Student: Which surface does this nanobody cover? The target is a von Hippel-Lindau beta domain-containing protein from Nostocales.

Target: MLKFTHFNLAIISSTWLSCTISAGVPAANAQSKQCESEFVSISRSGKIATEITFINQRNASVRLYWLDYSGQRKFYALIAPSNRITQSTYVTHPWVITDSKNNCLGVYYPDGQPRIVEIL

Starting binder: QVQLVESGGGSVQAGGSLRLSCAASGSTISEYWMAWFRQAPGKGREGVAVIHYGTKYGDAVKGRFTISQDNAKNTLYLQMNSLKPEDTAMYYCAAFEPYSGSGYNPYGSLNGYWGQGTQVTVSS

Structure prediction before any mutation:
């Protein structure tokens, strides 16, 4: 049973593997509701170690940042088109993908299982 | 779930001050990361200030705005000093559930609850 901190949903509880991924990250240069969360996102001391894999499906390089314990971007990698990176991390550590001009394309929290994110 | 109602907006001349309030009900605000966002006409919604384990401010408001909360009154505040015409916007109170590390979130974003907003207009 997955434990949710603010939902009492053991039942929803059949694990929600098939309904959890939407149409990918927002378009470059447009602020999306997903990117609104960057401002409030901050890393917390890790409790659950995991991995997150970013697959760049865009025609241009993207930048990978960790949001640190102060909510500030720390640069980790440039991901070229068609390339991927697997990052060891914690579930409570948000990551930001940007375009080459540092516009947010998406904000990602890892989960308790290794997670794959396709950047479109 | 938590309901948020902003107040304290209005019109003010450049250089003036305003204090916004956000009254919360249905839940205790101490359980949330409380934030102010704003949206100017023709622009996207941008972060102004947030309380997590400390405070964070948007670059445009650092040193002029102060976020605070009174848990006993279940109320969030934004003190806005040295106001500029570019501060003109609809200001929104928001509550974000802190991520505990056990949830699944395919968008990588936090679940947020929003007020209806209060208008701030700063004339030159």
């Amino acid at each position: 049973m997955l434990k949710f901190t603010h939902f009492n949903l053991a039942i929803i509880s059949s694990t929600w593997l098939s309904c959890t991924i939407s149409a990918g990250v927002p378009a470059a240069n447009a602020q999306s509701k997903q990117c609104e969360s960057e401002f409030v996102s901050i890393s917390r001391s890790g409790k659950i170690a995991t991995e997150i894999t970013f697959i760049n499906q865009r025609n241009a390089s993207v930048r990978l940042y960790w949001l640190d314990y102060s909510g500030q971007r720390k640069f980790y990698a440039l991901i070229a088109p068609s390339n991927r990176i697997t990052q060891s991390t914690y579930v409570t550590h948000p990551w930001v993908i940007t375009d080459s001009k540092n516009n947010c394309l998406g904000v990602y929290y890892p989960d308790g299982q290794p997670r794959i994110v396709e950047i479109l | 779930q938590v309901q948020l109602v902003e107040s304290g907006g209005g019109s003010v001349q450049a250089g003036g001050s305003l204090r916004l309030s956000c009254a919360a009900s249905g839940s205790t605000i101490s359980e949330y990361w409380m934030a102010w966002f704003r949206q100017a006409p023709g622009k996207g919604r941008e972060g102004v200030a947030v309380i997590h384990y400390g405070t964070k401010y948007g670059d445009a408001v650092k040193g002029r705005f102060t976020i605070s909360q009174d848990n006993a009154k279940n109320t969030l505040y934004l003190q806005m000093n040295s106001l500029k015409p570019e501060d003109t916007a609809m200001y929104y109170c928001a509550a974000f559930e802190p991520y505990s590390g056990s949830g699944y979130n395919p968008y990588g974003s936090l679940n947020g609850y929003w007020g209806q907003g209060t208008q701030v207009t700063v004339s030159s």

Tutor: It covers a helix bearing Glu36, Phe39 and Val40, and loops bearing Ile42, Arg44 and Tyr109. All structures and outcomes here are model predictions, untested by experiment. Numbering runs sequentially along each chain; mutated residues are the binder's, and their partners the target's.

Student: The first candidate changes valine 50 to tyrosine and glycine 103 to valine. Val50 rests against target Phe39 and Val40; Gly103 grazes Asp111. Beneficial, detrimental or neutral?

Tutor: Strongly detrimental, by prediction. Tyr50 adds contacts, but the binder shifts and its Trp33 and His52 leave target Ile42. Position 50 may lack room.

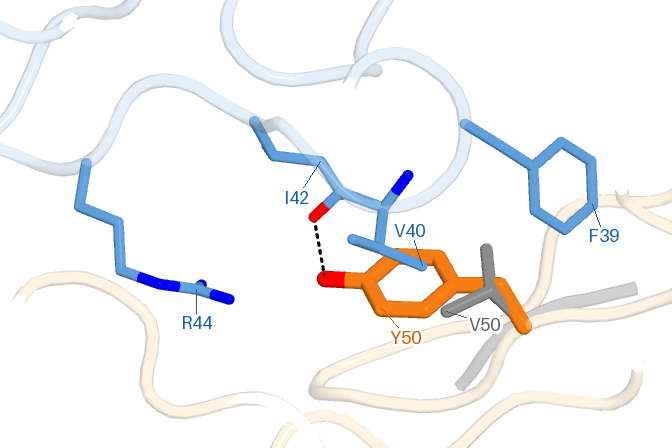
Valine 50 to tyrosine near Phe39 and Val40, with the old side chain gray, the new orange and target residues blue. The close-ups each come from a single predicted structure, whose polar contacts are dashed; the text goes by what most predictions agree on, which may be fewer bonds.

Student: Take glycine 58 to aspartate, tyrosine 99 to aspartate, glycine 101 to arginine and tyrosine 107 to phenylalanine. Only Tyr99 packs firmly, against target Val91 and Tyr109. Gain, loss or neutral?

Tutor: A predicted loss. Asp99 pairs with target Arg44 in a shifted pose, perhaps a poor exchange for aromatic packing.

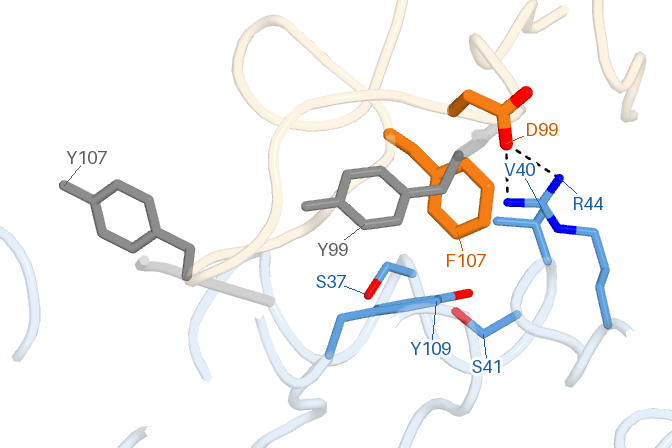
Tyrosine 107 to phenylalanine and tyrosine 99 to aspartate, with target Arg44 and Tyr109.

Student: Do tryptophan 33 to isoleucine and leucine 110 to phenylalanine improve affinity? Trp33 covers target Val40 and Ile42; Leu110 meets Tyr109.

Tutor: No, predicted affinity is poorer. Phe110 moves to the helix, while Ile33 only skims Val40, probably too short to replace the ring.

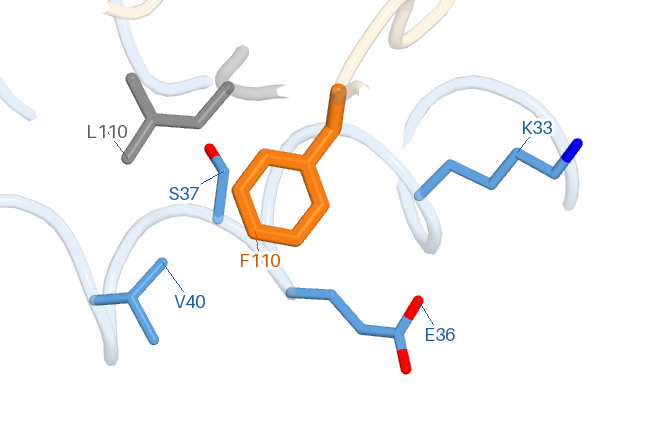
Leucine 110 to phenylalanine, with target Glu36, Ser37 and Val40.

Student: Consider tyrosine 53 to isoleucine, glycine 101 to methionine, tyrosine 104 to aspartate and leucine 110 to tryptophan. Tyr53 hydrogen-bonds to target Arg44, Leu110 meets Tyr109, and the others touch lightly. Is affinity lost or gained?

Tutor: Neither, as modelled, so the starting design stays. Trp110 loses contact and Asp104 nears the like-charged target Asp111, but Met101 reaches Tyr109 and Ile53 packs against Ile42 and Arg44, possibly compensating.

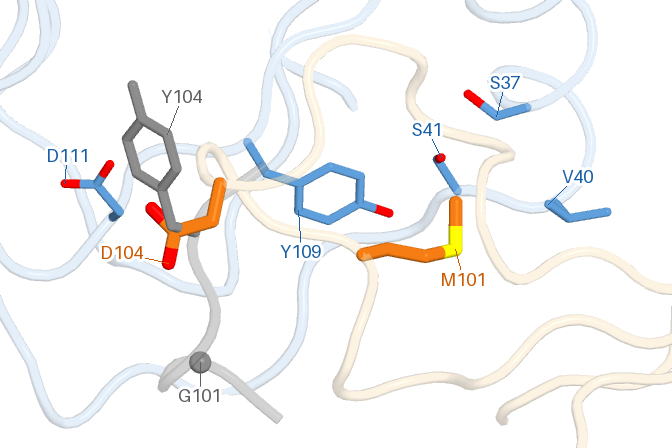
Glycine 101 to methionine and tyrosine 104 to aspartate, with target Tyr109 and Asp111.

Student: Do serine 100 to threonine and tyrosine 107 to proline make the binder less effective? Ser100 has no steady partner; Tyr107 brushes target Val107 and its surroundings.

Tutor: No, it is predicted to be more effective, and becomes the working design. Neither new residue makes firm contact, but binder Leu110 gains target Ser37. Proline may stiffen the CDR3 loop.

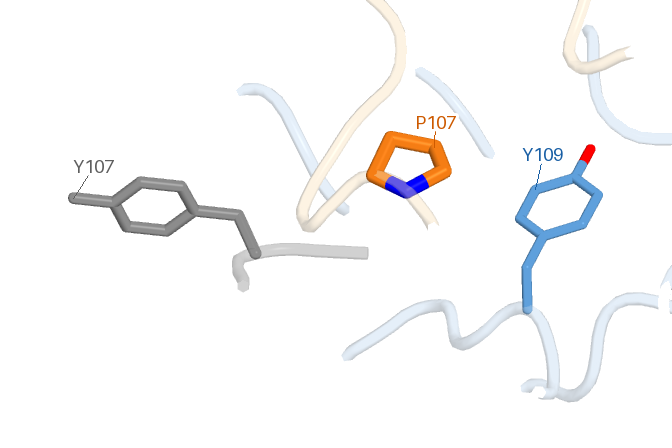
Tyrosine 107 to proline, with target Tyr109.

Student: How would you label tyrosine 53 to leucine, lysine 56 to isoleucine, asparagine 105 to aspartate and leucine 110 to phenylalanine? Tyr53 meets target Ile42 and Arg44, Lys56 bonds to the Phe39 and Gly71 backbones, Asn105 grazes Asp111, and Leu110 meets Ser37 and Tyr109.

Tutor: Highly detrimental in the prediction, with no reliable pose. Isoleucine cannot supply lysine's hydrogen bonds, which may contribute.

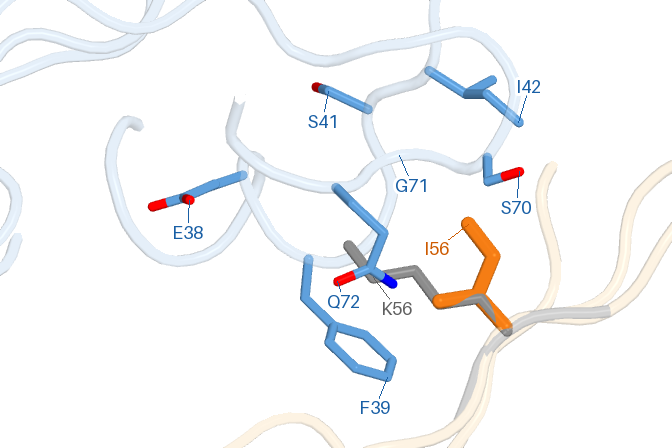
Lysine 56 to isoleucine, with target Phe39 and Gly71.

Student: Take tryptophan 33 to tyrosine, histidine 52 to asparagine, asparagine 105 to tyrosine and asparagine 111 to lysine. The first two cover target Val40 and Ile42; the others contribute little contact. Gain or loss?

Tutor: A predicted gain, and the new working design. Tyr33 keeps the packing, Asn52 keeps a hydrogen bond to Val40's backbone, and binder Phe96 gains target Glu36 and Ser37. Smaller side chains may fit better, though no mutation is isolated.

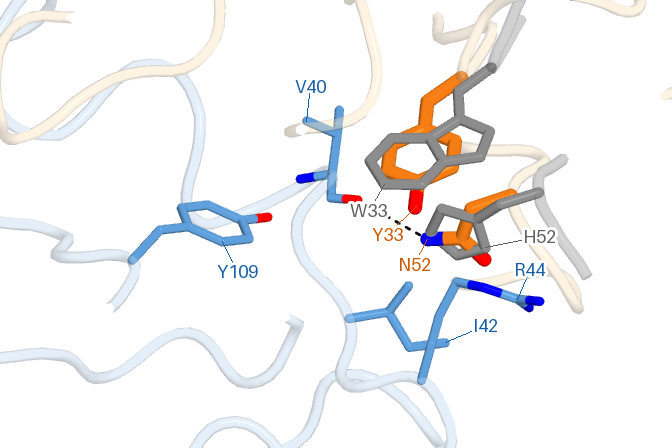
Tryptophan 33 to tyrosine and histidine 52 to asparagine, with target Val40 and Ile42.

Student: Is affinity better with asparagine 52 to histidine, tyrosine 53 to phenylalanine, phenylalanine 96 to tyrosine and glycine 103 to leucine? The first two meet target Ile42, Phe96 the helix, and Gly103 grazes Asp111.

Tutor: No, computed affinity is far poorer. His52 lacks the backbone bond, and Tyr96 keeps only Val40. Its hydroxyl may fit badly against the helix.

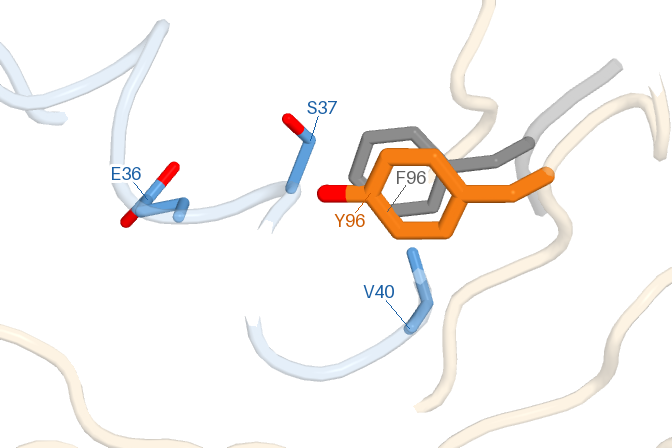
Phenylalanine 96 to tyrosine, with target Glu36, Ser37 and Val40.

Student: What happens to affinity with valine 50 to isoleucine, phenylalanine 96 to lysine, serine 109 to aspartate and leucine 110 to glycine? All lie against the target helix, Ser109 only lightly.

Tutor: Predicted affinity drops sharply, and no dependable pose emerges. Removing two large hydrophobic side chains probably undermines the packing.

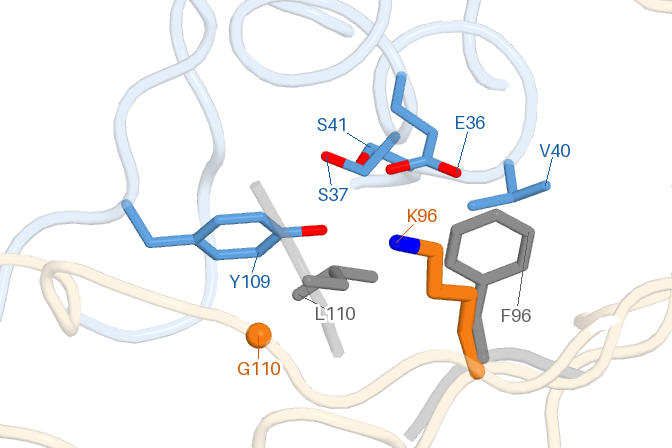
Phenylalanine 96 to lysine and leucine 110 to glycine, with target Ser37, Val40 and Tyr109.

Student: Do tyrosine 33 to leucine, alanine 35 to glycine, glycine 103 to tyrosine and serine 109 to histidine reduce effectiveness? Only Tyr33 packs firmly, on target Val40 and Ile42.

Tutor: Yes, greatly, by prediction. His109 reaches target Lys33 in a shifted pose, but Leu33 scarcely contacts Val40, again suggesting that position needs a ring.

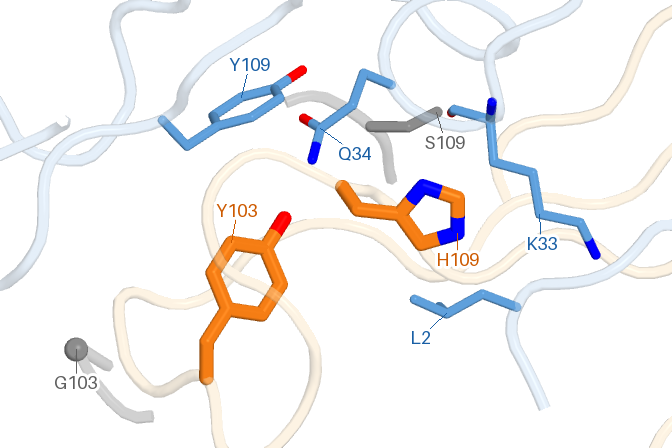
Serine 109 to histidine and glycine 103 to tyrosine, with target Lys33 and Gln34.

Student: Which label suits alanine 35 to tryptophan and leucine 110 to aspartate? Ala35 skims target Val40; Leu110 lies against Ser37 and Tyr109.

Tutor: Severely detrimental, as modelled, without a credible pose. Tryptophan may crowd the helix, and aspartate may bury a charge.

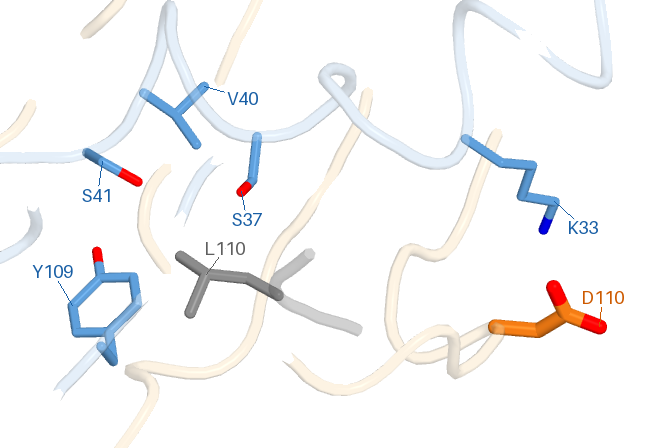
Leucine 110 to aspartate, with target Ser37 and Tyr109.

Student: Gain or loss for tyrosine 53 to phenylalanine and leucine 110 to isoleucine? Tyr53 meets target Ile42 and Arg44; Leu110 packs against Ser37 and Tyr109.

Tutor: A predicted loss. Phe53 keeps only Arg44, and Ile110 only Tyr109, giving up a backbone hydrogen bond to Ser37 too. Shape apparently matters alongside hydrophobicity.

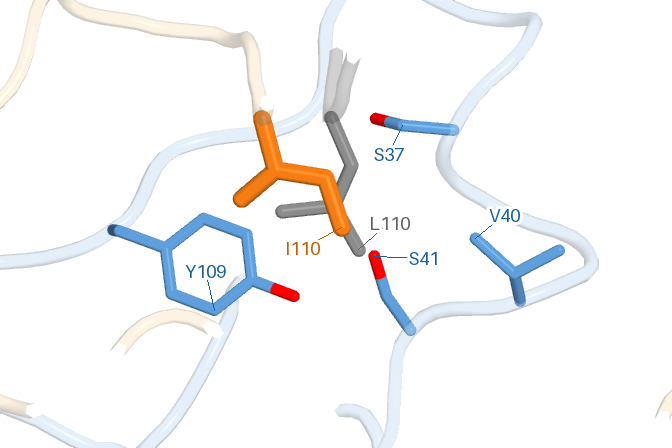
Leucine 110 to isoleucine, with target Ser37 and Tyr109.

Student: Does affinity improve with tyrosine 53 to tryptophan, phenylalanine 96 to arginine, tyrosine 99 to methionine and proline 107 to tryptophan? Respectively, they touch target Ile42 and Arg44, the helix, Tyr109 and, faintly, Arg115.

Tutor: No, expected affinity is much poorer. With no trustworthy pose, contacts cannot explain it, though a charge beside target Val40 is suspect.

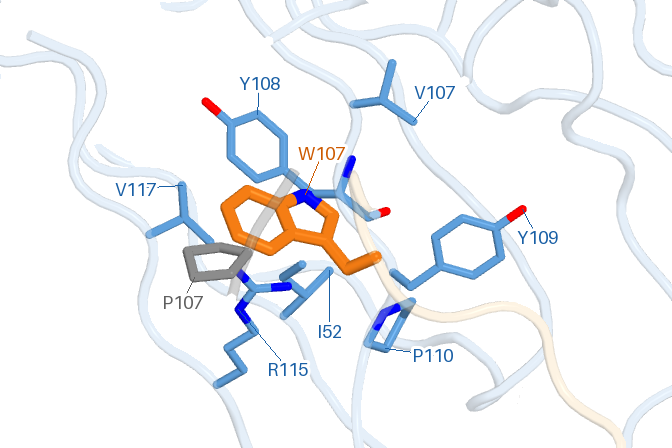
Proline 107 to tryptophan, with target Tyr109 and Arg115.

Student: Is affinity lost or gained with asparagine 52 to glycine, glycine 108 to aspartate, serine 109 to arginine and leucine 110 to lysine? Asn52 bonds to target Val40, Leu110 holds Ser37 and Tyr109, and the others touch lightly.

Tutor: Much is lost, by prediction. Asp108 forms a salt bridge with target Arg115, but Gly52 and Lys110 lose their partners, which probably costs more.

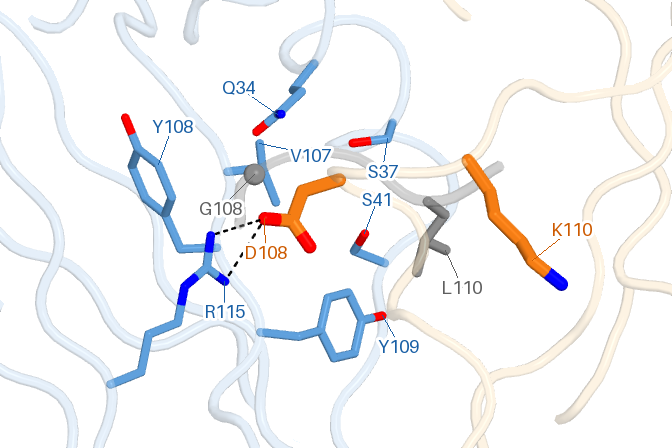
Glycine 108 to aspartate and leucine 110 to lysine, with target Ser37, Tyr109 and Arg115.

Student: Do valine 50 to tryptophan, lysine 56 to tyrosine, tyrosine 99 to tryptophan and serine 102 to asparagine weaken binding? Val50 and Lys56 hold target Phe39, Tyr99 meets Tyr109, and Ser102 is free.

Tutor: Yes, predicted binding is far weaker. Both tryptophans add contacts, but the backbone bonds made by binder residues 52 and 56 vanish. Bulk at 50 may displace its neighbors.

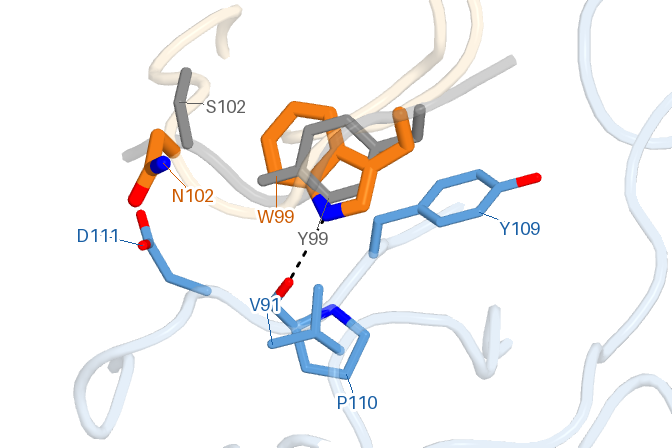
Tyrosine 99 to tryptophan and serine 102 to asparagine, with target Val91 and Tyr109.

Student: How would you label phenylalanine 96 to leucine and leucine 110 to isoleucine? Both touch target Ser37; Phe96 also covers Glu36 and Val40, and Leu110 meets Tyr109.

Tutor: Strongly detrimental, as computed. The pose shifts, Leu96 keeps only Val40, and Ile110 leaves Tyr109. The earlier Ile110 candidate suffered less, suggesting the ring at 96 matters.

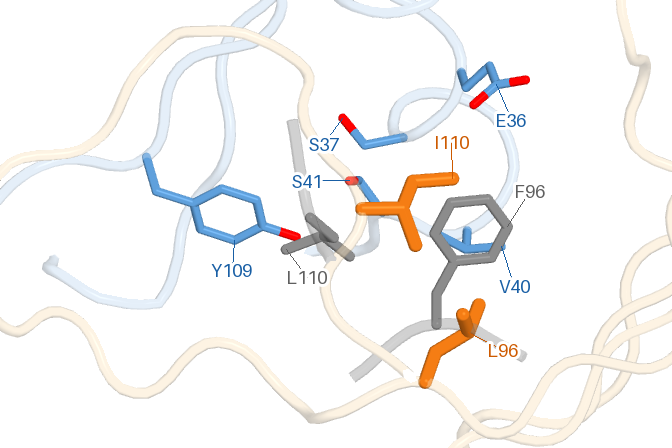
Phenylalanine 96 to leucine and leucine 110 to isoleucine, with target Ser37, Val40 and Tyr109.

Student: Gain or loss for glycine 103 to threonine, tyrosine 104 to arginine, serine 109 to glycine and glycine 112 to serine? Gly103 grazes target Asp111, Ser109 brushes Lys33, Ser37 and Val107, and the others lack steady partners.

Tutor: A predicted gain, carried forward. Gly109 bonds backbone to backbone with target Val107, perhaps because glycine allows a closer approach. Arg104 sits loosely near Asp111, and binder Arg45 regains its salt bridge with Glu36. The credit cannot be divided.

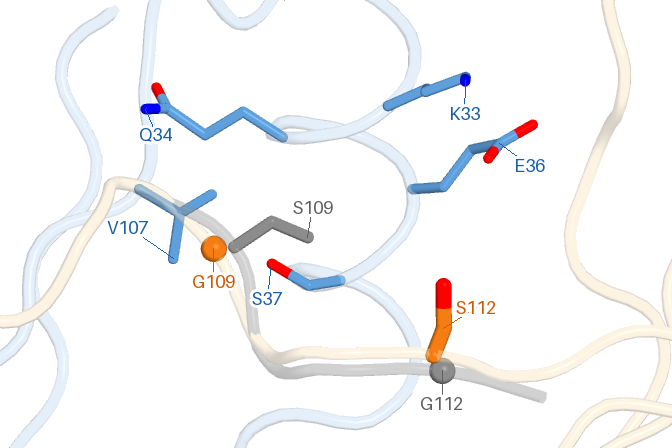
Serine 109 to glycine and glycine 112 to serine, with target Ser37 and Val107.

Student: Which design is best overall, and what does this target want?

Tutor: That last one, predicted to bind far better than the start, with a confidently modelled interface: QVQLVESGGGSVQAGGSLRLSCAASGSTISEYYMAWFRQAPGKGREGVAVINYGTKYGDAVKGRFTISQDNAKNTLYLQMNSLKPEDTAMYYCAAFEPYTGSTRYPPGGLKSYWGQGTQVTVSS

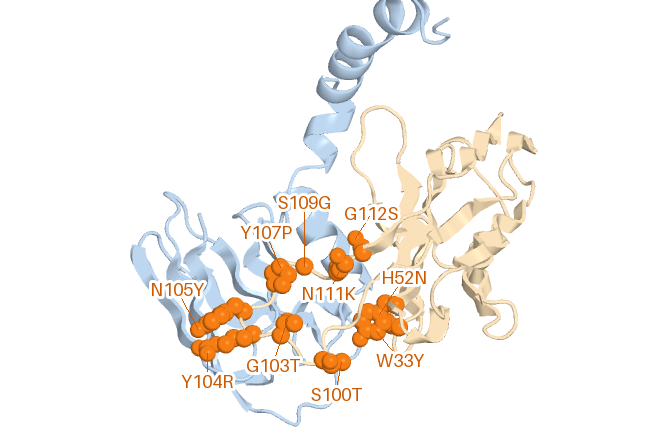
The final complex, with the target pale blue, the binder pale orange and changed side chains as orange spheres.

The predictions favor close hydrophobic packing around target Phe39, Val40 and Ile42, from binder Tyr33, Phe37, Phe96 and compact Val50. Binder Asn52 and Lys56 donate hydrogen bonds to the neighboring backbone, while Arg45 pairs with target Glu36 and Tyr53 with Arg44. Binder Tyr99 and Leu110 cover target Tyr109, and the favored CDR3 loop carries Pro107 and Gly109.

They disfavor bulk at binder positions 35 and 50, aliphatic residues at 33, replacing Lys56 or Phe96, and charge at 110. These lessons are inferred from combined mutations, and a new contact seldom seems to repay disturbing the packing on the helix.